The target is the gliding motility protein GldH from Bacteroidota.

Target sequence: MVNIKKKTLFGLIIVIISLSACNNRAVYSDYTEIPSAVWAKDRFFSFNVEIDDVEALYEIDLLIRNNDMFPRQNLWLSAVQEHNGLQIKVDTVNVFLLDEQGKWRGKGLGTGYDNYFIWQQRVKFPAKGNYVFRFGHLMRIDVLEGIERIGIEVIKEKQY

Starting minibinder sequence: ERKKLQIDLLKDEDHPAMLLTIEVVNEGDIRTVNIIVDADDKPEPLLIVITSPNDPDDLRRQVKEHLGELLPQEILEYVIRVVVLE

The predicted pose of the binder on its target:
């Protein structure tokens, strides 16, 4: 039996509180700021997603923050998916940022409204590796105002 | 009371690109719906005015009558919800 007595004036144990983000099924979650909320029609934003489990199914959500300057009910996006430098999917996505009452759907405490949209469900990736998701806007507006952030979240779905 | 909405529509196989503007005005028992269809394949916007005594079935019928052939089904249903809802 070993008696360990530690008497030290500087034996302060710093308790490190680890704040773990507890989305244990997300393999990717990120967004980018759109500078000054000004989005030119030829500007794309890219997200690099690493897929290690090709047997799983995934949900892909869009993360969009808008402000009061957004000029329409809806936002049209071009969503380009690439793998190994090859374009494998191009999608046209329509999301509504206002509800039928004309109120912003997004949540926020300030001047920005955070929106989450389920874009795809039960997605199976054909191969392991890096997938690039790129987003441009398709509005009938060359320079779109009022989108502050765009991003994606890729979530491994629960399997039975 | 008044609400105004603008919906951007991309060109697809059956429909031109367009900007759809909807204004709903309530005055007493009468609902007026002003609709502007600014389509890329027309030189001038189409202006539609719907007036109803706040009857949801009448509003739905008139929206379908004027816009049913002009809009994709998903957008038509959204517009109907906007027009009928308080």
């Amino acid at each position: 039996m070993v008696n360990i007595k530690k008497k030290t004036l500087f034996g302060l144990i710093i308790v490190i509180i680890s704040l773990s983000a507890c989305n244990n099924r997300a393999v990717y979650s990120d967004y980018t700021e759109i500078p000054s909320a000004v989005w030119a029609k030829d500007r794309f934003f890219s997200f690099n997603v690493e897929i290690d489990d090709v047997e799983a199914l995934y949900e892909i959500d869009l993360l969009i923050r808008n402000n009061d300057m957004f000029p329409r009910q809806n936002l049209w996006l071009s969503a380009v998916q690439e793998h190994n430098g090859l374009q494998i999917k191009v999608d046209t996505v329509n999301v509504f940022l206002l509800d039928e009452q004309g109120k912003w759907r997004g949540k926020g405490l300030g001047t920005g409204y955070d929106n989450y949209f389920i874009w795809q469900q039960r997605v199976k990736f054909p191969a392991k590796g890096n997938y690039v998701f790129r987003f441009g806007h398709l509005m009938r507006i060359d320079v779109l105002e009022g989108i502050e952030r765009i991003g994606i979240e890729v979530i491994k779905e629960k399997q039975y | 009371e008044r609400k105004k909405l603008q919906i951007d529509l991309l060109k697809d196989e059956d429909h031109p690109a367009m900007l759809l503007t909807i204004e709903v005005v309530n005055e007493g028992d009468i609902r007026t719906v002003n609709i502007i269809v600014d389509a890329d394949d027309k030189p001038e916007p189409l202006l539609i005015v719907i007036t109803s005594p706040n009857d949801p079935d009448d509003l739905r019928r008139q929206v379908k009558e004027h816009l049913g052939e002009l809009l994709p089904q998903e957008i038509l249903e959204y517009v109907i919800r906007v027009v009928v809802l308080e």

All structures and binding effects described here are computed rather than measured.

Trial 1 makes L9V and E86N in the binder. L9, on strand 1, grazes target W76 and R140, while the C-terminal E86 has no lasting contact. Predicted affinity increases greatly, and both mutations enter the parent sequence. V9 stays marginal, but N86 hydrogen-bonds to the backbone of target E100 and rests against Q101. Trading an acid for an amide beside that glutamate plausibly helps, though neither mutation is tested alone.

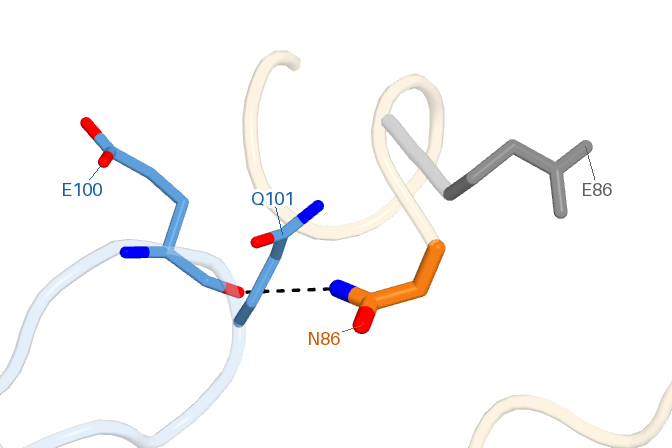
E86N beside target E100 and Q101, with the old side chain gray, the new one orange and target residues blue. Dashes in these pictures mark polar contacts in a single prediction; a bond that most other predictions lack is treated as absent in the text.

Trial 2 combines Q6R, D8Y and Y78F. Binder Q6 pairs backbone to backbone with target Q73. D8 makes backbone hydrogen bonds with target N74, W76 and R140, and lies against M139. Y78, on helix 2, covers target F96 and E100 and hydrogen-bonds to Q73 and the L98 and D99 backbone. The variant ranks far lower. The pose shifts, R6 sits near the like-charged target R72, Y8 loses the bond to target R140, and F78 lacks the tyrosine's hydrogen bonds. Any of these could contribute.

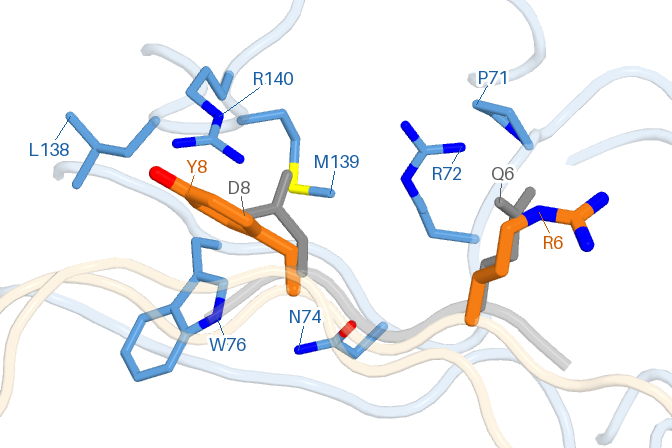
D8Y and Q6R with target R72, N74, W76 and R140.

Trial 3 tries L10W and M18E. The binder's loop residue L10 nestles against target W76, T92 and L138, and M18 brushes R140. Predicted affinity is essentially unchanged, so the parent sequence stays. W10 keeps the same partners and E18 forms no salt bridge, suggesting that the added bulk and charge find little use.

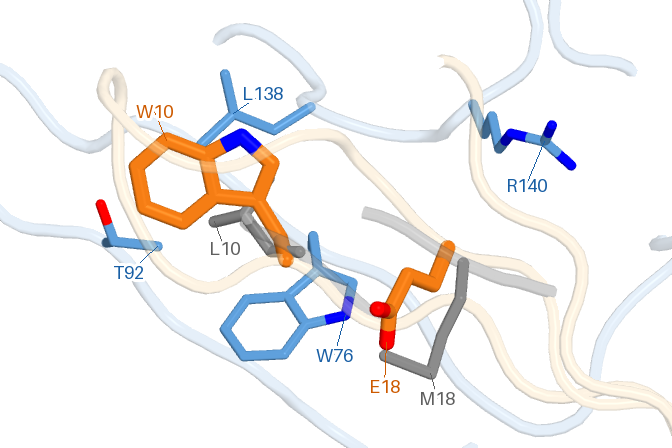
L10W and M18E with target W76, T92, L138 and R140.

Trial 4 makes M18V, L85K and N86M. Binder M18 is peripheral, while L85 leans on target E100 and N86 bonds to its backbone. Together the mutations are expected to reduce affinity sharply. All three new side chains only skim the target, and binder D40 loses its salt bridge to target R140. A loosened C-terminus may be part of the cost.

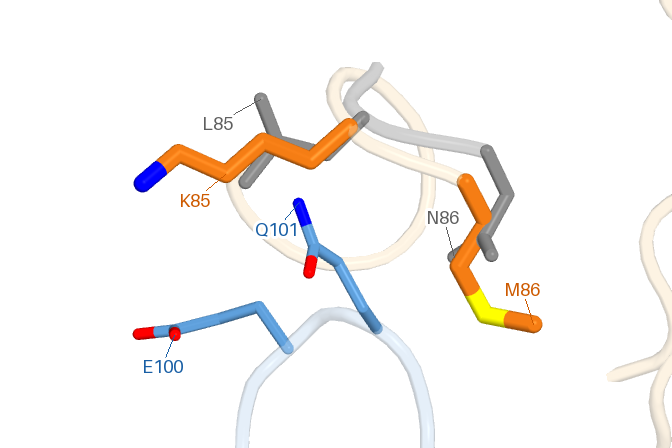
N86M and L85K beside target E100 and Q101.

Trial 5 pairs D40S with Y78A, replacing that salt-bridging aspartate and the tyrosine over target F96. The design ranks lower. S40 hardly reaches target R140, and A78 retains only the F96 contact, so the penalty probably reflects lost polar interactions at one or both sites.

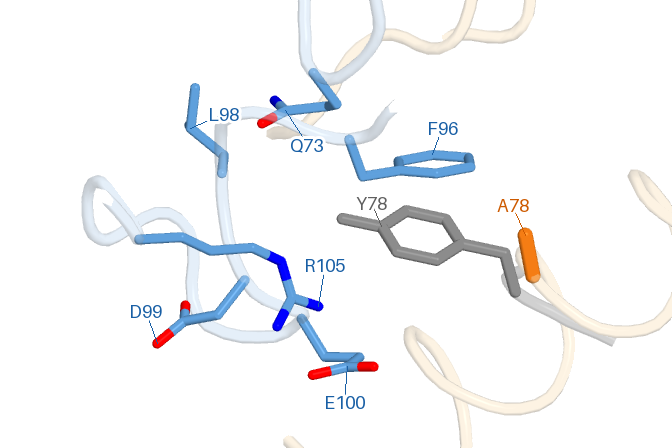
Y78A with target Q73, F96, L98, D99 and E100.

Trial 6 introduces D8L and Y78H, at the residues that hydrogen-bond to the target backbone at R140 and at L98 and D99, respectively. Predicted affinity decreases steeply. The binder cannot be placed reliably, so there are no new contacts to interpret.

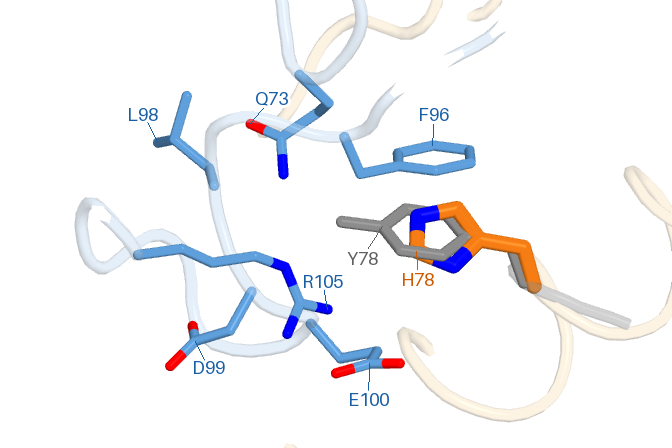
Y78H, laid onto the parent sequence's pose, with target Q73, F96, L98 and D99.

In trial 7, Y78V and N86T alter two binder residues that both touch target E100. This is predicted to diminish binding greatly. T86 keeps the backbone bond to target E100 but loses Q101, while V78 touches only F96. Valine's short reach and lack of a hydroxyl offer a likely explanation, though T86 may share the cost.

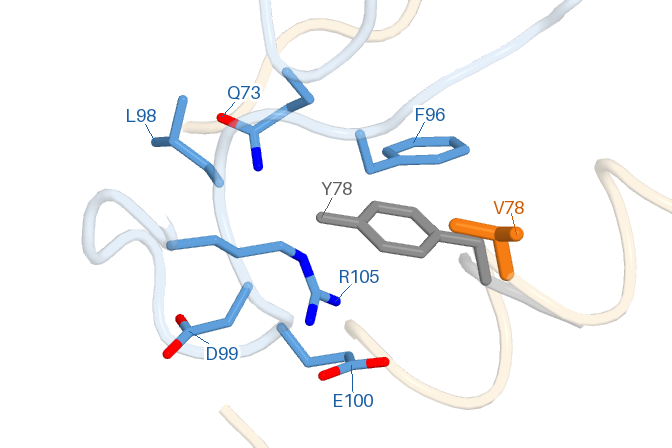
Y78V with target Q73, F96, D99 and E100.

Trial 8 makes D8M and N86S, where the old residues bond to the backbone of target R140 and E100, respectively. The result ranks far lower. In a shifted pose, M8 still lies against target W76, M139 and R140 but loses the R140 hydrogen bond, and S86 disengages. Packing alone apparently does not replace these polar contacts.

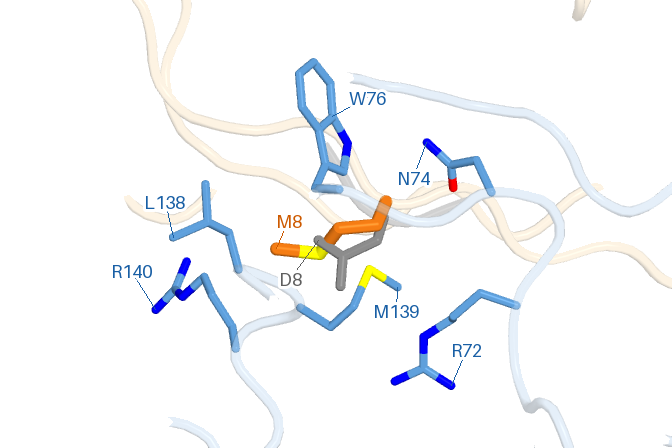
D8M with target N74, W76, M139 and R140.

Trial 9 brings together Q6L, M18D and Y78W. Binder Q6 pairs with target Q73, M18 grazes target R140, and Y78 bonds to target Q73, L98 and D99. A large decrease in predicted affinity follows. Yet L6 adds contact with target R72, D18 forms a salt bridge with R140, and W78 spreads over F96, D99, E100 and R105. The tyrosine's hydrogen bonds are gone, and they may matter more than the added surface.

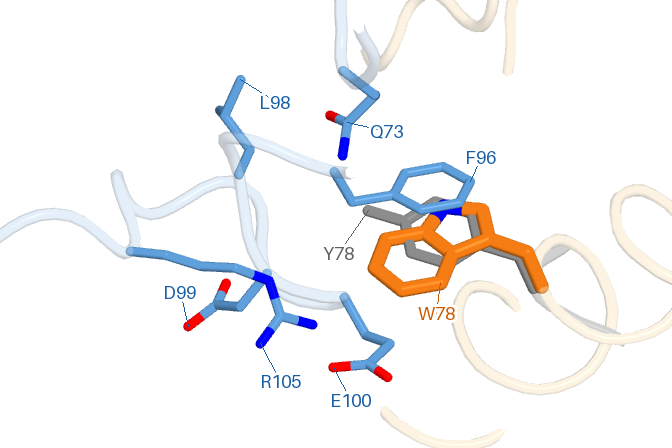
Y78W with target Q73, F96, D99, E100 and R105.

Trial 10 tests L5Y and D40W. Binder L5 rests on target Q73, and D40 pairs with the charge of target R140. The combination is expected to reduce affinity severely. The pose moves, leaving Y5 without a stable partner and W40 just brushing target Q73. A bulky indole in place of a small polar partner for the arginine could drive the shift.

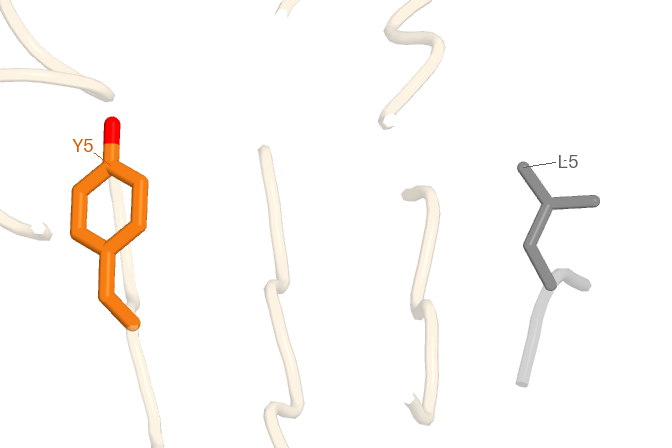
L5Y, with the old binder laid onto the new pose and no target residue near enough to draw.

Trial 11 makes the loop mutations L10N and A17V. Binder L10 contacts target W76, T92 and L138, while A17 scarcely meets R140. Predicted affinity decreases. N10 keeps only target W76, and V17 now presses on R140. An amide may be poorly suited to the hydrophobic patch, or the valine may strain its loop; the contacts do not settle it.

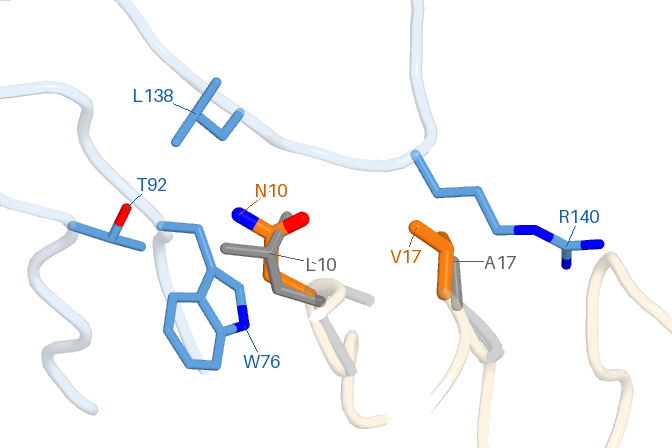
L10N and A17V with target W76, T92, L138 and R140.

Trial 12 introduces I7K and R81K. Binder I7 sits against target Q73, and R81 forms a salt bridge with target E100. The variant ranks far lower, and no trustworthy pose emerges. One possibility is that a charge at position 7 is costly to bury along the paired strand.

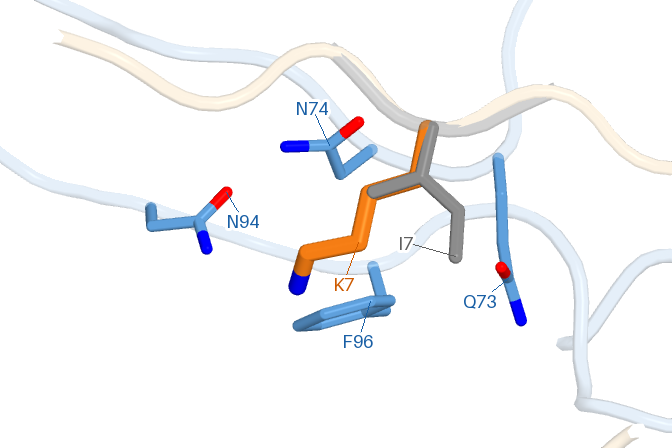
I7K with target Q73, N74, N94 and F96.

Trial 13 makes D38E and D40N near target R140, which binder D38 grazes and D40 holds by a salt bridge. The ranking barely moves, and neither mutation is kept. E38 remains peripheral, while N40 hydrogen-bonds to the arginine, so a neutral polar partner seems adequate here.

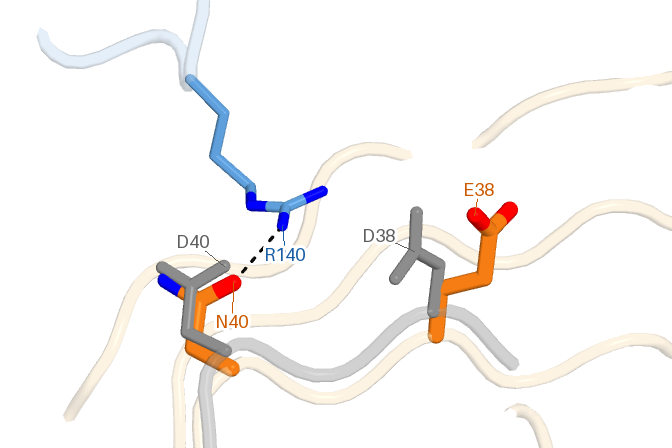
D40N and D38E beside target R140.

Trial 14 combines L5Y with L10A, replacing the leucine on target Q73 and the one on target W76, T92 and L138. The pair is predicted to boost binding and joins the parent sequence. Y5 spans target Q73, E100 and Q101 and bonds to the E100 backbone, while A10 touches only W76. Binder D38, E74 and I75 gain contacts with target R140, F96 and W76, respectively. The ring's longer reach probably helps, and the smaller alanine may let helix 2 settle closer. This also points toward D40W as the problem in trial 10.

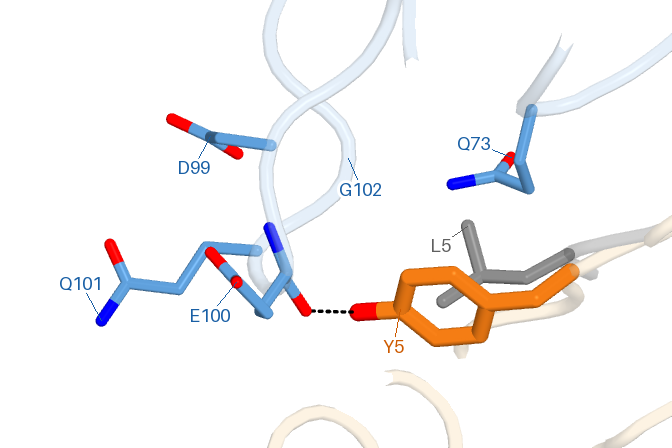
L5Y with target Q73, E100 and Q101.

Trial 15 makes E1S, Y5F and R81G. Binder E1 has no regular partner, Y5 bonds to the backbone of target E100, and R81 pairs with that glutamate's charge. The set is expected to enhance affinity, and all three are carried forward. S1 stays free, F5 retains target Q73 and Q101, and G81 hardly meets E100. Binder L19 and I75 gain contacts with target R140 and F96, respectively. The contacts do not clearly explain the gain, but the hydroxyl and the salt bridge appear dispensable.

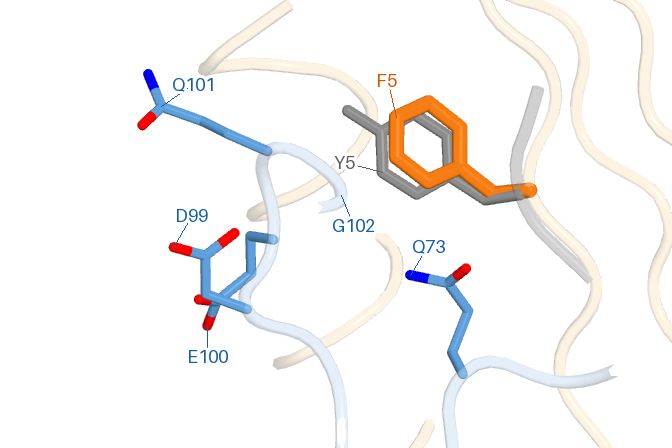
Y5F with target Q73, E100 and Q101.

Trial 16 places Q73K and E74Q on helix 2. The binder's own Q73 makes no persistent contact, while E74 hydrogen-bonds to target N94 and lies against F96. Predicted affinity holds level, and the parent sequence is retained. K73 stays unengaged and Q74 reproduces the glutamate's contacts, which suggests that they need no charge.

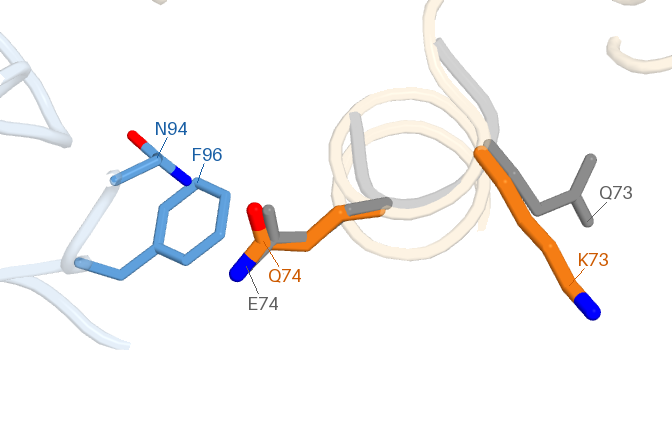
Binder E74Q and Q73K with target N94 and F96.

Trial 17 tries Q6L and K42E. Binder Q6 meets target Q73 through its backbone, and K42 has no consistent partner. The variant ranks about the same and is not adopted. L6 preserves the backbone bond, presumably because it does not need the glutamine side chain, and E42 remains free.

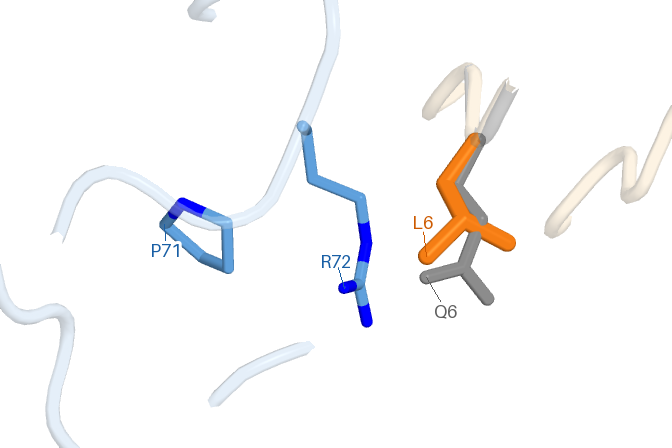
Q6L beside target P71 and R72.

Trial 18 makes Y78V and L85Q. Binder Y78 still bonds to target Q73, L98 and D99, whereas L85 now only skims E100 and Q101. These mutations are predicted to diminish binding markedly. Q85 gains a hydrogen bond to target E100, but V78 keeps only target F96, from which binder E74 and I75 withdraw. As with every replacement of Y78, losing its hydrogen bonds is a likely cost.

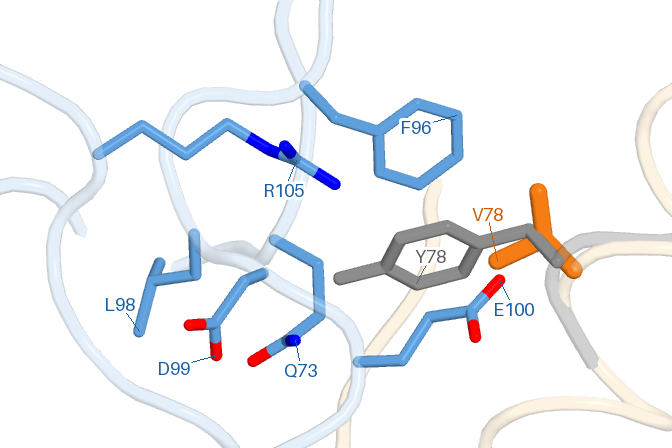
Y78V with target Q73, F96, L98, D99 and E100.

The best design overall is that of trial 15. It carries E1S, L5F, L9V, L10A, R81G and E86N, and ranks far higher than the start.

Final sequence: SRKKFQIDVAKDEDHPAMLLTIEVVNEGDIRTVNIIVDADDKPEPLLIVITSPNDPDDLRRQVKEHLGELLPQEILEYVIGVVVLN

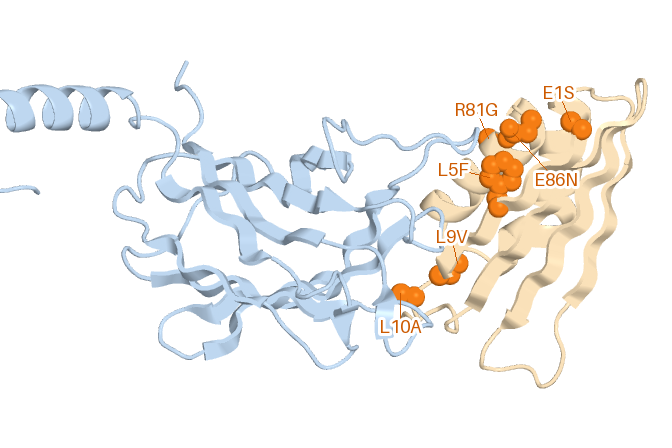
The final complex, with the target pale blue, the binder pale orange and side chains that differ from the start as orange spheres.

The predictions favor a binder whose first strand makes backbone hydrogen bonds with target Q73, N74 and W76, while a helix covers target N94, F96 and the loop around E100. Binder D8 and Y78 appear to carry the interface, each combining packing with hydrogen bonds to the target backbone. Every variant replacing either ranks lower, although each also carries other mutations. Around them, the favored binder has an aromatic ring at 5, isoleucine at 7, asparagine at 86, an acid or amide at 74 facing target N94, and a small acid or amide at 40 facing target R140. Binder position 10 accepts nonpolar residues from alanine to tryptophan, and 81 needs no salt bridge.

The changes to avoid, judging from the combinations that rank lower, are positive charge at binder positions 6 and 7, an amide at 10, bulk at 40, and any trade of the hydrogen bonds at 8 or 78 for more hydrophobic surface.